# Side-chain changes in a minibinder against an extradiol dioxygenase

Our target was an extradiol dioxygenase from Actinomycetes, or possibly one domain of it: MTVQPIPDGYHTVTPWIISRDTAGLIDYLKEAFGAEEIARVVGEDGRIGHAEVRIGDSVVMPFDAPPDWPPTPAFLRLYVEDADAAHRRAVAAGGASVTEVTHLFFGDRIGRVRDPLGNLWWLQTRVEDVSPAEMERRLGDPKWTEAMAYVQGADFFPGAHG

We started from this 93-residue minibinder: SNYTDNDLVAAMGALPAITLKKILNKFIDYIGEDIPKDKDGYFKLSGIDSKVFKDFLYNELPKDPDFTKSDIDLASLIITEFPDAKFKIDLDR

In silico complex, binder last:
């Protein structure tokens, strides 16, 4: 037997997602992002105390918050093959658009969705390689600077969280 | 049991689900029969004979270099010391 400090199938960063309804969150992740549920564990108290869900090449670990914990939304970025399709699926699965998918001066398309449990997901795809000269040209054009202002102006903490 | 739900969560943090899935698949192959599931697809740990499982863990699984002593000890703890816990694991069988 050998010691393996990092288990096969896991990456250095393996986020928790503390949720009031981990079962509902897992269903959402499957529908919105094509997630694969690896496992869930329900203890004697009837709550999901540990779960593991694969999104792309990465594992996230959601679990049910104890009743006295404050809301603790996760803020996660997903680099995906198609941010437009991912944003549409995430909204259709029950999420709310926070940022419509926008083409930015550096060649990425970025959108944001809040899931039904209050977590915020950035969806991002590189769709072109942009030269330094072209970036400079784009930054002189209001089309591109207004797009960046729109994306940067998103309200991550609306007064009615729900 | 002297162990709590928090102890189970801690043990799963040390023996992650992918590793436990591999161990359970090898156990099913070893005994030649599936682990009983409830109507919702959860494994009931009370359906696993703890003596048979521990015998597999300590006499057969060490022959596989992919598993450490810690993996074996934690799998024993998780499966045999939390009989009321439910696991839903896609074993890909």
């Amino acid at each position: 037997m050998t010691v393996q400090p990092i288990p096969d199938g896991y990456h250095t960063v393996t986020p928790w997602i503390i949720s009031r309804d981990t079962a509902g969150l897992i269903d959402y992740l499957k529908e919105a992002f094509g997630a694969e549920e690896i496992a869930r564990v329900v203890g004697e108290d009837g709550r999901i105390g540990h779960a593991e869900v694969r999104i792309g090449d990465s594992v996230v670990m959601p679990f049910d918050a104890p009743p006295d914990w404050p809301p603790t939304p996760a803020f996660l970025r997903l680099y995906v093959e198609d941010a437009d399709a991912a944003h549409r699926r995430a909204v259709a699965a029950g999420g709310a658009s926070v940022t419509e998918v926008t083409h930015l001066f550096f060649g990425d398309r970025i959108g944001r969705v809040r899931d039904p449990l209050g977590n915020l997901w950035w969806l991002q795809t590189r769709v072109e390689d942009v030269s330094p000269a072209e970036m400079e040209r784009r930054l002189g054009d209001p089309k591109w600077t207004e797009a960046m202002a729109y994306v940067q102006g998103a309200d991550f903490f609306p007064g009615a969280h729900g | 049991s002297n162990y709590t739900d928090n102890d189970l969560v801690a043990a799963m943090g040390a023996l992650p689900a992918i590793t436990l899935k591999k161990i359970l698949n090898k156990f099913i192959d070893y005994i030649g029969e599936d682990i009983p599931k409830d109507k919702d697809g959860y494994f009931k740990l009370s359906g696993i004979d703890s003596k048979v499982f521990k015998d597999f863990l300590y006499n057969e699984l060490p022959k596989d270099p992919d598993f450490t002593k810690s993996d074996i000890d934690l799998a024993s703890l998780i499966i045999t010391e939390f009989p009321d816990a439910k696991f839903k694991i896609d074993l890909d069988r």

The site centred on the target's strand from Glu36 to Val42, the acidic loop after it, and nearby strand residues including Gly49, His50 and Glu52. An N-terminal loop contributed Tyr10. The binder met this surface mainly with its first two helices and a strand.

All structures and binding effects here came from computation rather than measurement. Each round modified the best design so far, which I'll call the reference, and was compared with it.

## Val9Tyr

We began in the binder's first helix, where Val9, resting against the target's Gly49, became tyrosine. The prediction for Val9Tyr on the target: probable improvement, and a large one. Tyr9 kept that contact and hydrogen-bonded to the backbone of target Gly43. Glycines leave room on a surface, and the ring plausibly filled it. This became the reference.

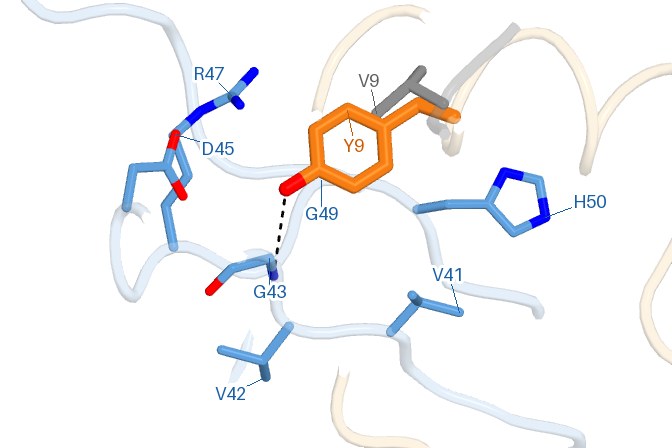
Val9Tyr, with the old side chain in gray, the new one in orange, and target residues including Gly43 and Gly49 in blue. Here and below, any dashes link polar atoms that lie close in one sampled model; the discussion ignores those that don't recur across predictions.

## Tyr9Phe

Next, the binder's Tyr9 lost its hydroxyl, the group able to bond to target Gly43. Predicted affinity following Tyr9Phe turned out essentially unchanged. Phenylalanine lay against the target's Val41, Gly43 and Gly49, suggesting that the ring mattered more than the hydrogen bond. The reference kept tyrosine.

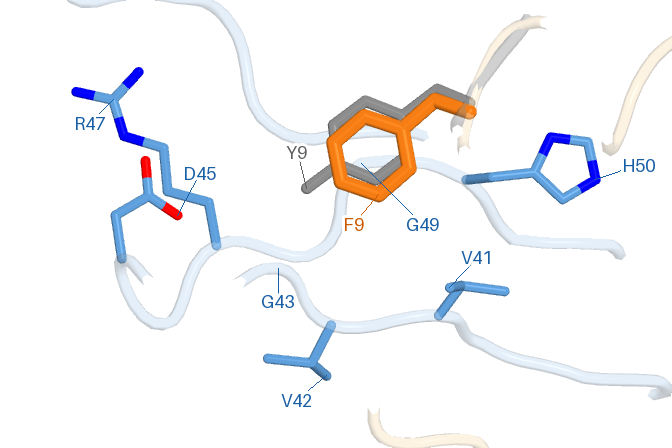
Tyr9Phe beside target Val41, Gly43 and Gly49.

## Met12Tyr

One helical turn along, the binder's Met12 touched target Val41 and His50. What Met12Tyr did, basically, was reduce predicted binding sharply. Tyrosine touched the same residues, so the contacts didn't explain the loss. Perhaps a rigid ring fitted less comfortably than flexible methionine, which stayed.

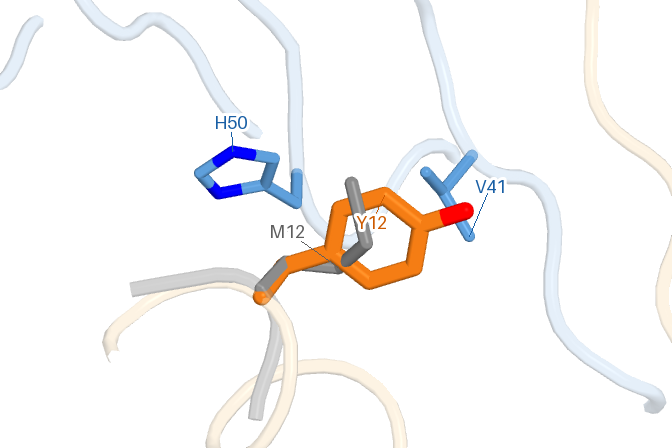
Met12Tyr with target Val41 and His50.

## Asp5Leu and Asp90Pro

This round replaced two binder aspartates. Asp5, in the first helix, bonded to the backbone of target Glu44 and Asp45 despite their like charges, while Asp90, in a loop, shared a backbone hydrogen bond with target Ile38. Here Asp5Leu with Asp90Pro kept modelled binding about steady.

Leucine still touched the target's Gly43 and Glu44, but those hydrogen bonds disappeared. Reduced repulsion may have offset their loss. Neither mutation was kept.

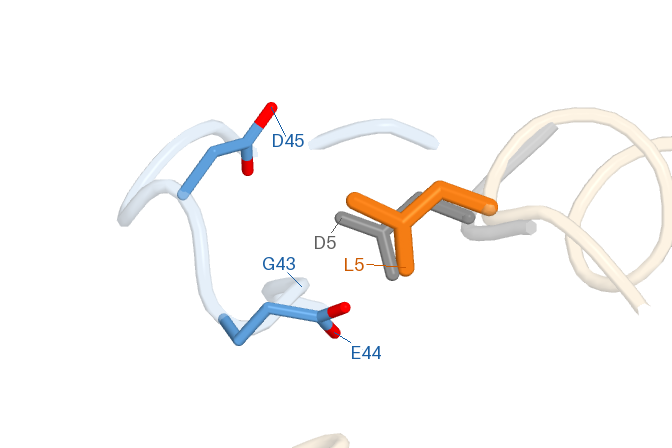
Asp5Leu near target Gly43, Glu44 and Asp45.

## Tyr9Ser and Tyr42Trp

Now two binder tyrosines changed: Tyr9, against target Gly43 and Gly49, and the loop residue Tyr42, against target Arg40 and Val42. If I had to sum up the prediction for this pair in a word, it'd be worse, and by a lot.

Ser9 bonded to the backbone of target Gly49 but offered no ring, and Trp42 made no lasting contact. Lost packing at either position could have been responsible. Both tyrosines stayed.

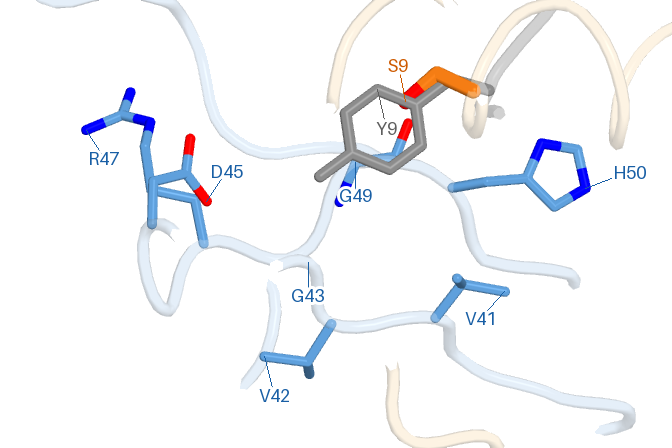
Tyr9Ser facing target Val41, Gly43 and Gly49.

## Asp84Asn and Asp90Ile

In the binder's loops, Asp84 sat near the similarly charged target Glu44, and Asp90 bonded through its backbone to target Ile38. Asp84Asn with Asp90Ile on the target, as computed: probable wash. Asn84 hydrogen-bonded to that glutamate, and Ile90 preserved the backbone bond. Removing these charges apparently bought little, and the reference stood.

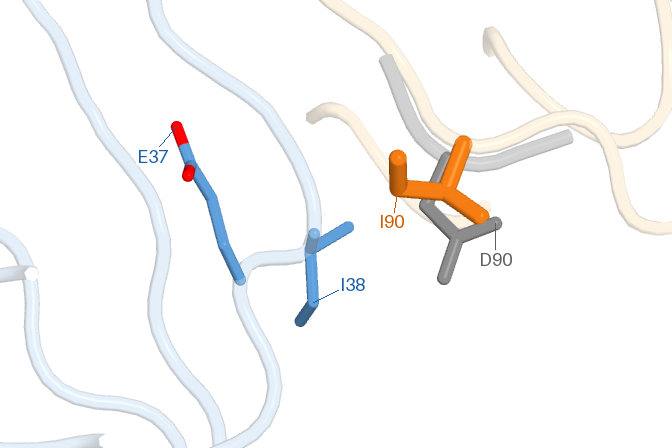
Asp90Ile alongside target Glu37 and Ile38.

## Phe87Ile

On the binder's strand, Phe87 leaned on target Val41. Computed affinity following Phe87Ile turned out higher. Isoleucine touched the same valine, while the binder's Tyr9 settled against target Gly43. Beta-branched side chains suit strands, and this smaller one may have allowed a closer fit. Ile87 joined the reference.

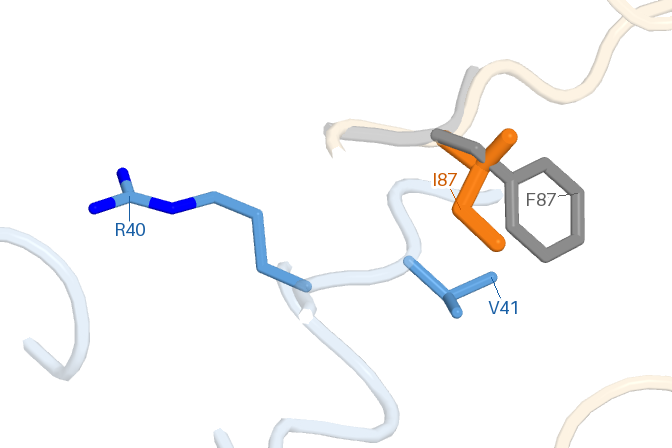
Phe87Ile opposite target Arg40 and Val41.

## Ile87Asn

That binder isoleucine, lying against target Val41, then became asparagine. What Ile87Asn did, basically, was cut expected binding steeply. Asn87 had no stable contact, and the binder shifted, loosening its Asp5 from the target's acidic loop. A polar amide was probably a poor partner for a valine. Isoleucine stayed.

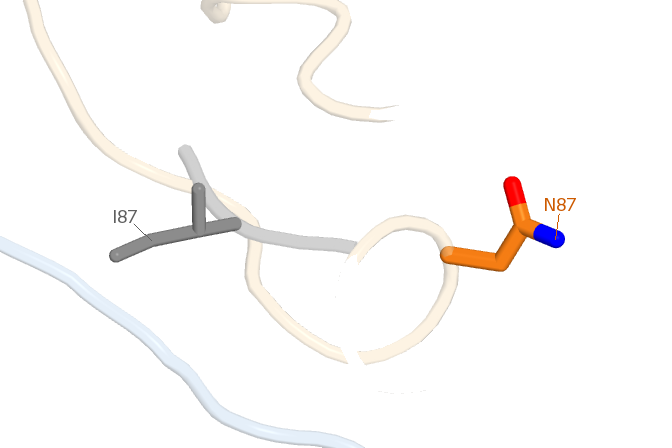
Ile87Asn, with the old binder laid onto the new pose and no target residue near enough to draw.

## Pro16Gly and Asp84Lys

Two binder loop residues changed together: Pro16, which touched target Pro7 and Tyr10, and Asp84, beside target Glu44. Here Pro16Gly with Asp84Lys raised predicted binding.

Lys84 formed a salt bridge with that glutamate. Gly16 only grazed the target, but its neighbour Ala17 now reached target Ile38. Better charge pairing, a freer loop, or both could have helped. Both mutations entered the reference.

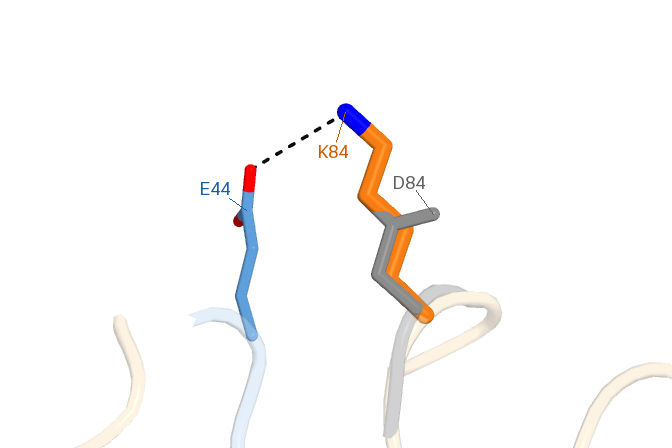
Asp84Lys next to target Glu44.

## Tyr9His and Ile18Trp

By now the binder's Tyr9 covered target Val41, Gly43, Gly49 and His50, while Ile18, in the second helix, nestled among target Gly9, Tyr10 and Ile38. In a word, the prediction for Tyr9His with Ile18Trp was worse.

Histidine lost target Gly43, and tryptophan traded target Gly9 for Arg54. The first may have been too short, or the second too bulky. Neither was carried forward.

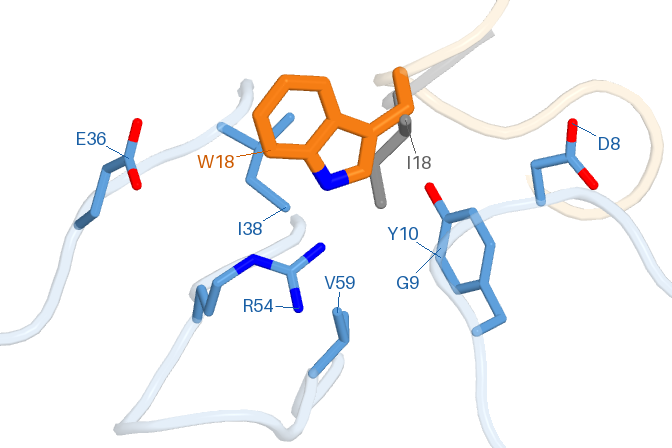
Ile18Trp among target Gly9, Tyr10, Ile38 and Arg54.

## Asp5Met

We returned to the binder's Asp5, bonded to the backbone of target Glu44 and Asp45. The forecast for Asp5Met on the target: probable wash. Methionine touched only target Gly43, so hydrogen bonds and repulsion again vanished together, perhaps cancelling out. The reference kept aspartate.

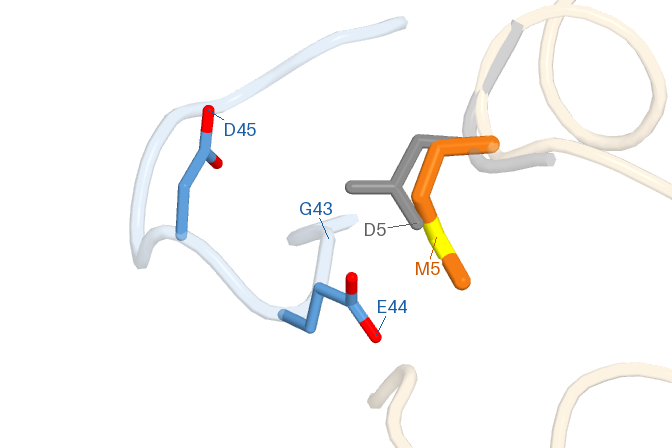
Asp5Met beside target Gly43, Glu44 and Asp45.

## Lys21Arg

In the binder's second helix, Lys21 just brushed target Glu36. Modelled affinity following Lys21Arg turned out much the same. Arginine made a salt bridge with that glutamate but also approached target Arg54, so repulsion may have balanced attraction. Lysine stayed.

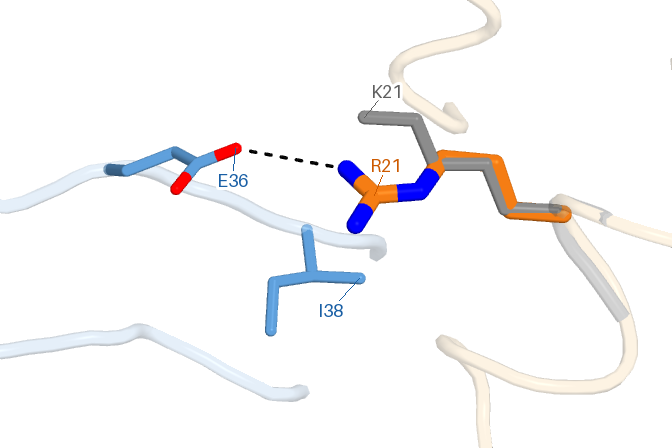
Lys21Arg near target Glu36 and Ile38.

## Gly13Ala and Leu20Phe

In the binder's helices, Gly13 scarcely reached target His50, and Leu20 had no consistent target partner. What Gly13Ala and Leu20Phe did, basically, was leave predicted binding about where it was. Neither replacement engaged the target any further, which likely explained the small effect. Neither was kept.

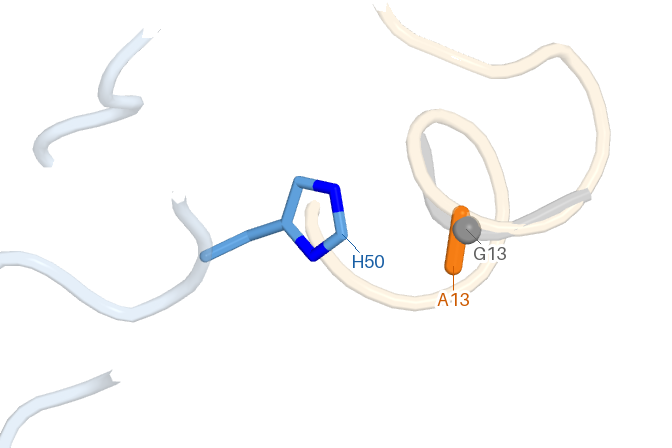
Gly13Ala with target His50.

## Lys84Gly

This round removed the side chain of the binder's Lys84, the salt-bridge partner of target Glu44. Here Lys84Gly kept computed binding roughly steady. Glycine only skimmed the target, so the bridge seemed dispensable. The earlier gain may instead have come from removing the binder's Asp84 or Pro16. The reference retained lysine.

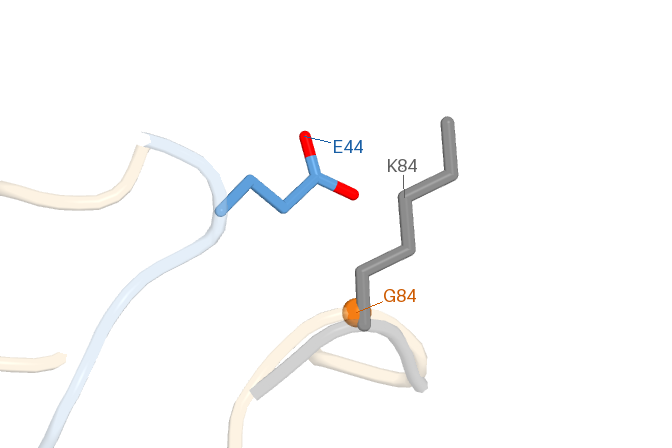
Lys84Gly facing target Glu44.

## Ala17Gln

Opening the binder's second helix, Ala17 bonded through its backbone to target Tyr10 and Glu52, and touched target Ile38. If I had to sum up Ala17Gln's predicted effect in a word, it'd be neutral. Glutamine exchanged the Ile38 contact for target Ala39 and His50 but preserved the backbone bonds, which may have been what counted. Alanine stayed.

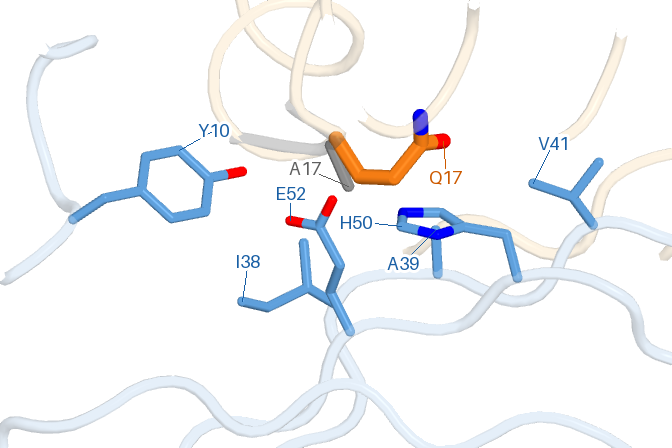
Ala17Gln among target Tyr10, Ala39, His50 and Glu52.

## Ile18Arg

The binder's Ile18, against target Gly9, Tyr10 and Ile38, now changed alone. Ile18Arg on the target, as modelled: probable impairment. Arginine lost the Ile38 contact and brought positive charge near target Arg54. Both plausibly hurt, and the reference kept isoleucine.

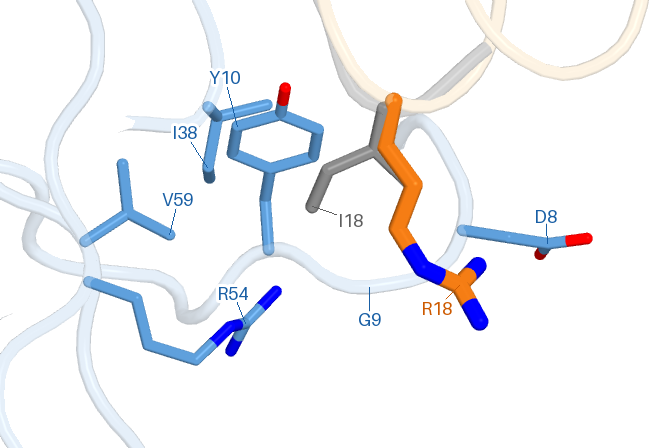
Ile18Arg near target Tyr10, Ile38 and Arg54.

## Gly16Asn

The binder's Gly16 made only glancing contact with target Tyr10 and Glu52. Expected affinity following Gly16Asn turned out practically unchanged. Asparagine lay against that tyrosine and hydrogen-bonded to it, perhaps merely replacing bonds to water. Glycine stayed.

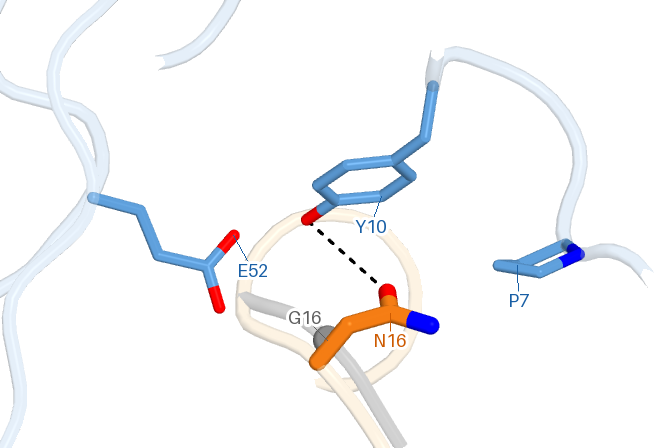
Gly16Asn beside target Pro7, Tyr10 and Glu52.

## Ile87Arg and Lys88Leu

On the binder's strand, Ile87 touched target Val41, while Lys88 lay along target Arg40, bonded backbone to backbone. What Ile87Arg with Lys88Leu did, basically, was reduce predicted binding greatly.

Arg87 found no lasting partner, and Leu88 lost the backbone bond. The strand pairing had probably loosened. This echoed Ile87Asn, although either mutation could have contributed. Neither was kept.

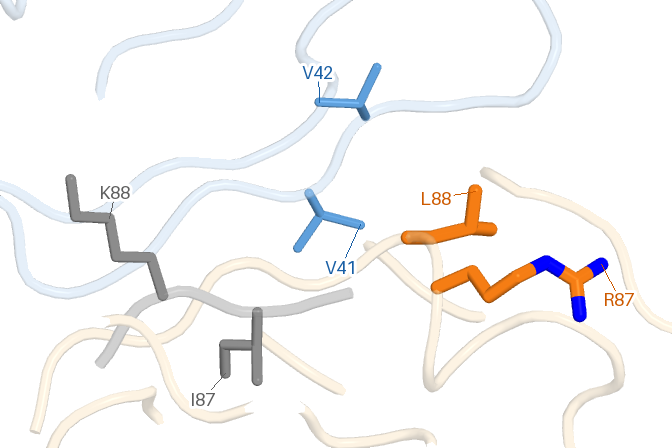
Ile87Arg and Lys88Leu near target Val41 and Val42, with the old binder laid onto the new pose.

## The overall best design

The best design carried Val9Tyr, Pro16Gly, Asp84Lys and Phe87Ile. It was predicted to bind far better than the start, with a confidently modelled interface: SNYTDNDLYAAMGALGAITLKKILNKFIDYIGEDIPKDKDGYFKLSGIDSKVFKDFLYNELPKDPDFTKSDIDLASLIITEFPKAKIKIDLDR

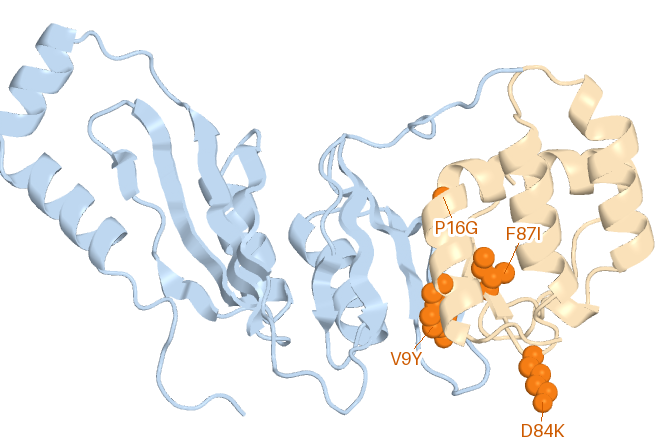
The whole final complex, with the target pale blue, the binder pale orange, and side chains that differ from the start as orange spheres.

## What this target wanted

The predictions favored well-fitted hydrophobic side chains around the target's Val41. On the binder, that meant tyrosine or phenylalanine at position 9, methionine over tyrosine at 12, and isoleucine over phenylalanine, and especially asparagine, at 87. They also favored isoleucine at 18, against the target's Tyr10 and Ile38.

The preferred designs kept backbone hydrogen bonds from binder positions 17 and 18 to target Tyr10, and from 86 and 88 to the target's strand. Extra polar contacts at the rim earned little, and binder positions 5, 17, 21, 84 and 90 tolerated replacement. Proline at 16 and aspartate at 84 were better replaced, though that gain appeared only when they changed together.

The predictions argued against a polar residue at 87, arginine at 18 and a bulky ring at 12. Less certainly, since those mutations came in pairs, they also discouraged shrinking position 9, placing tryptophan at 18 or 42, and putting leucine at 88.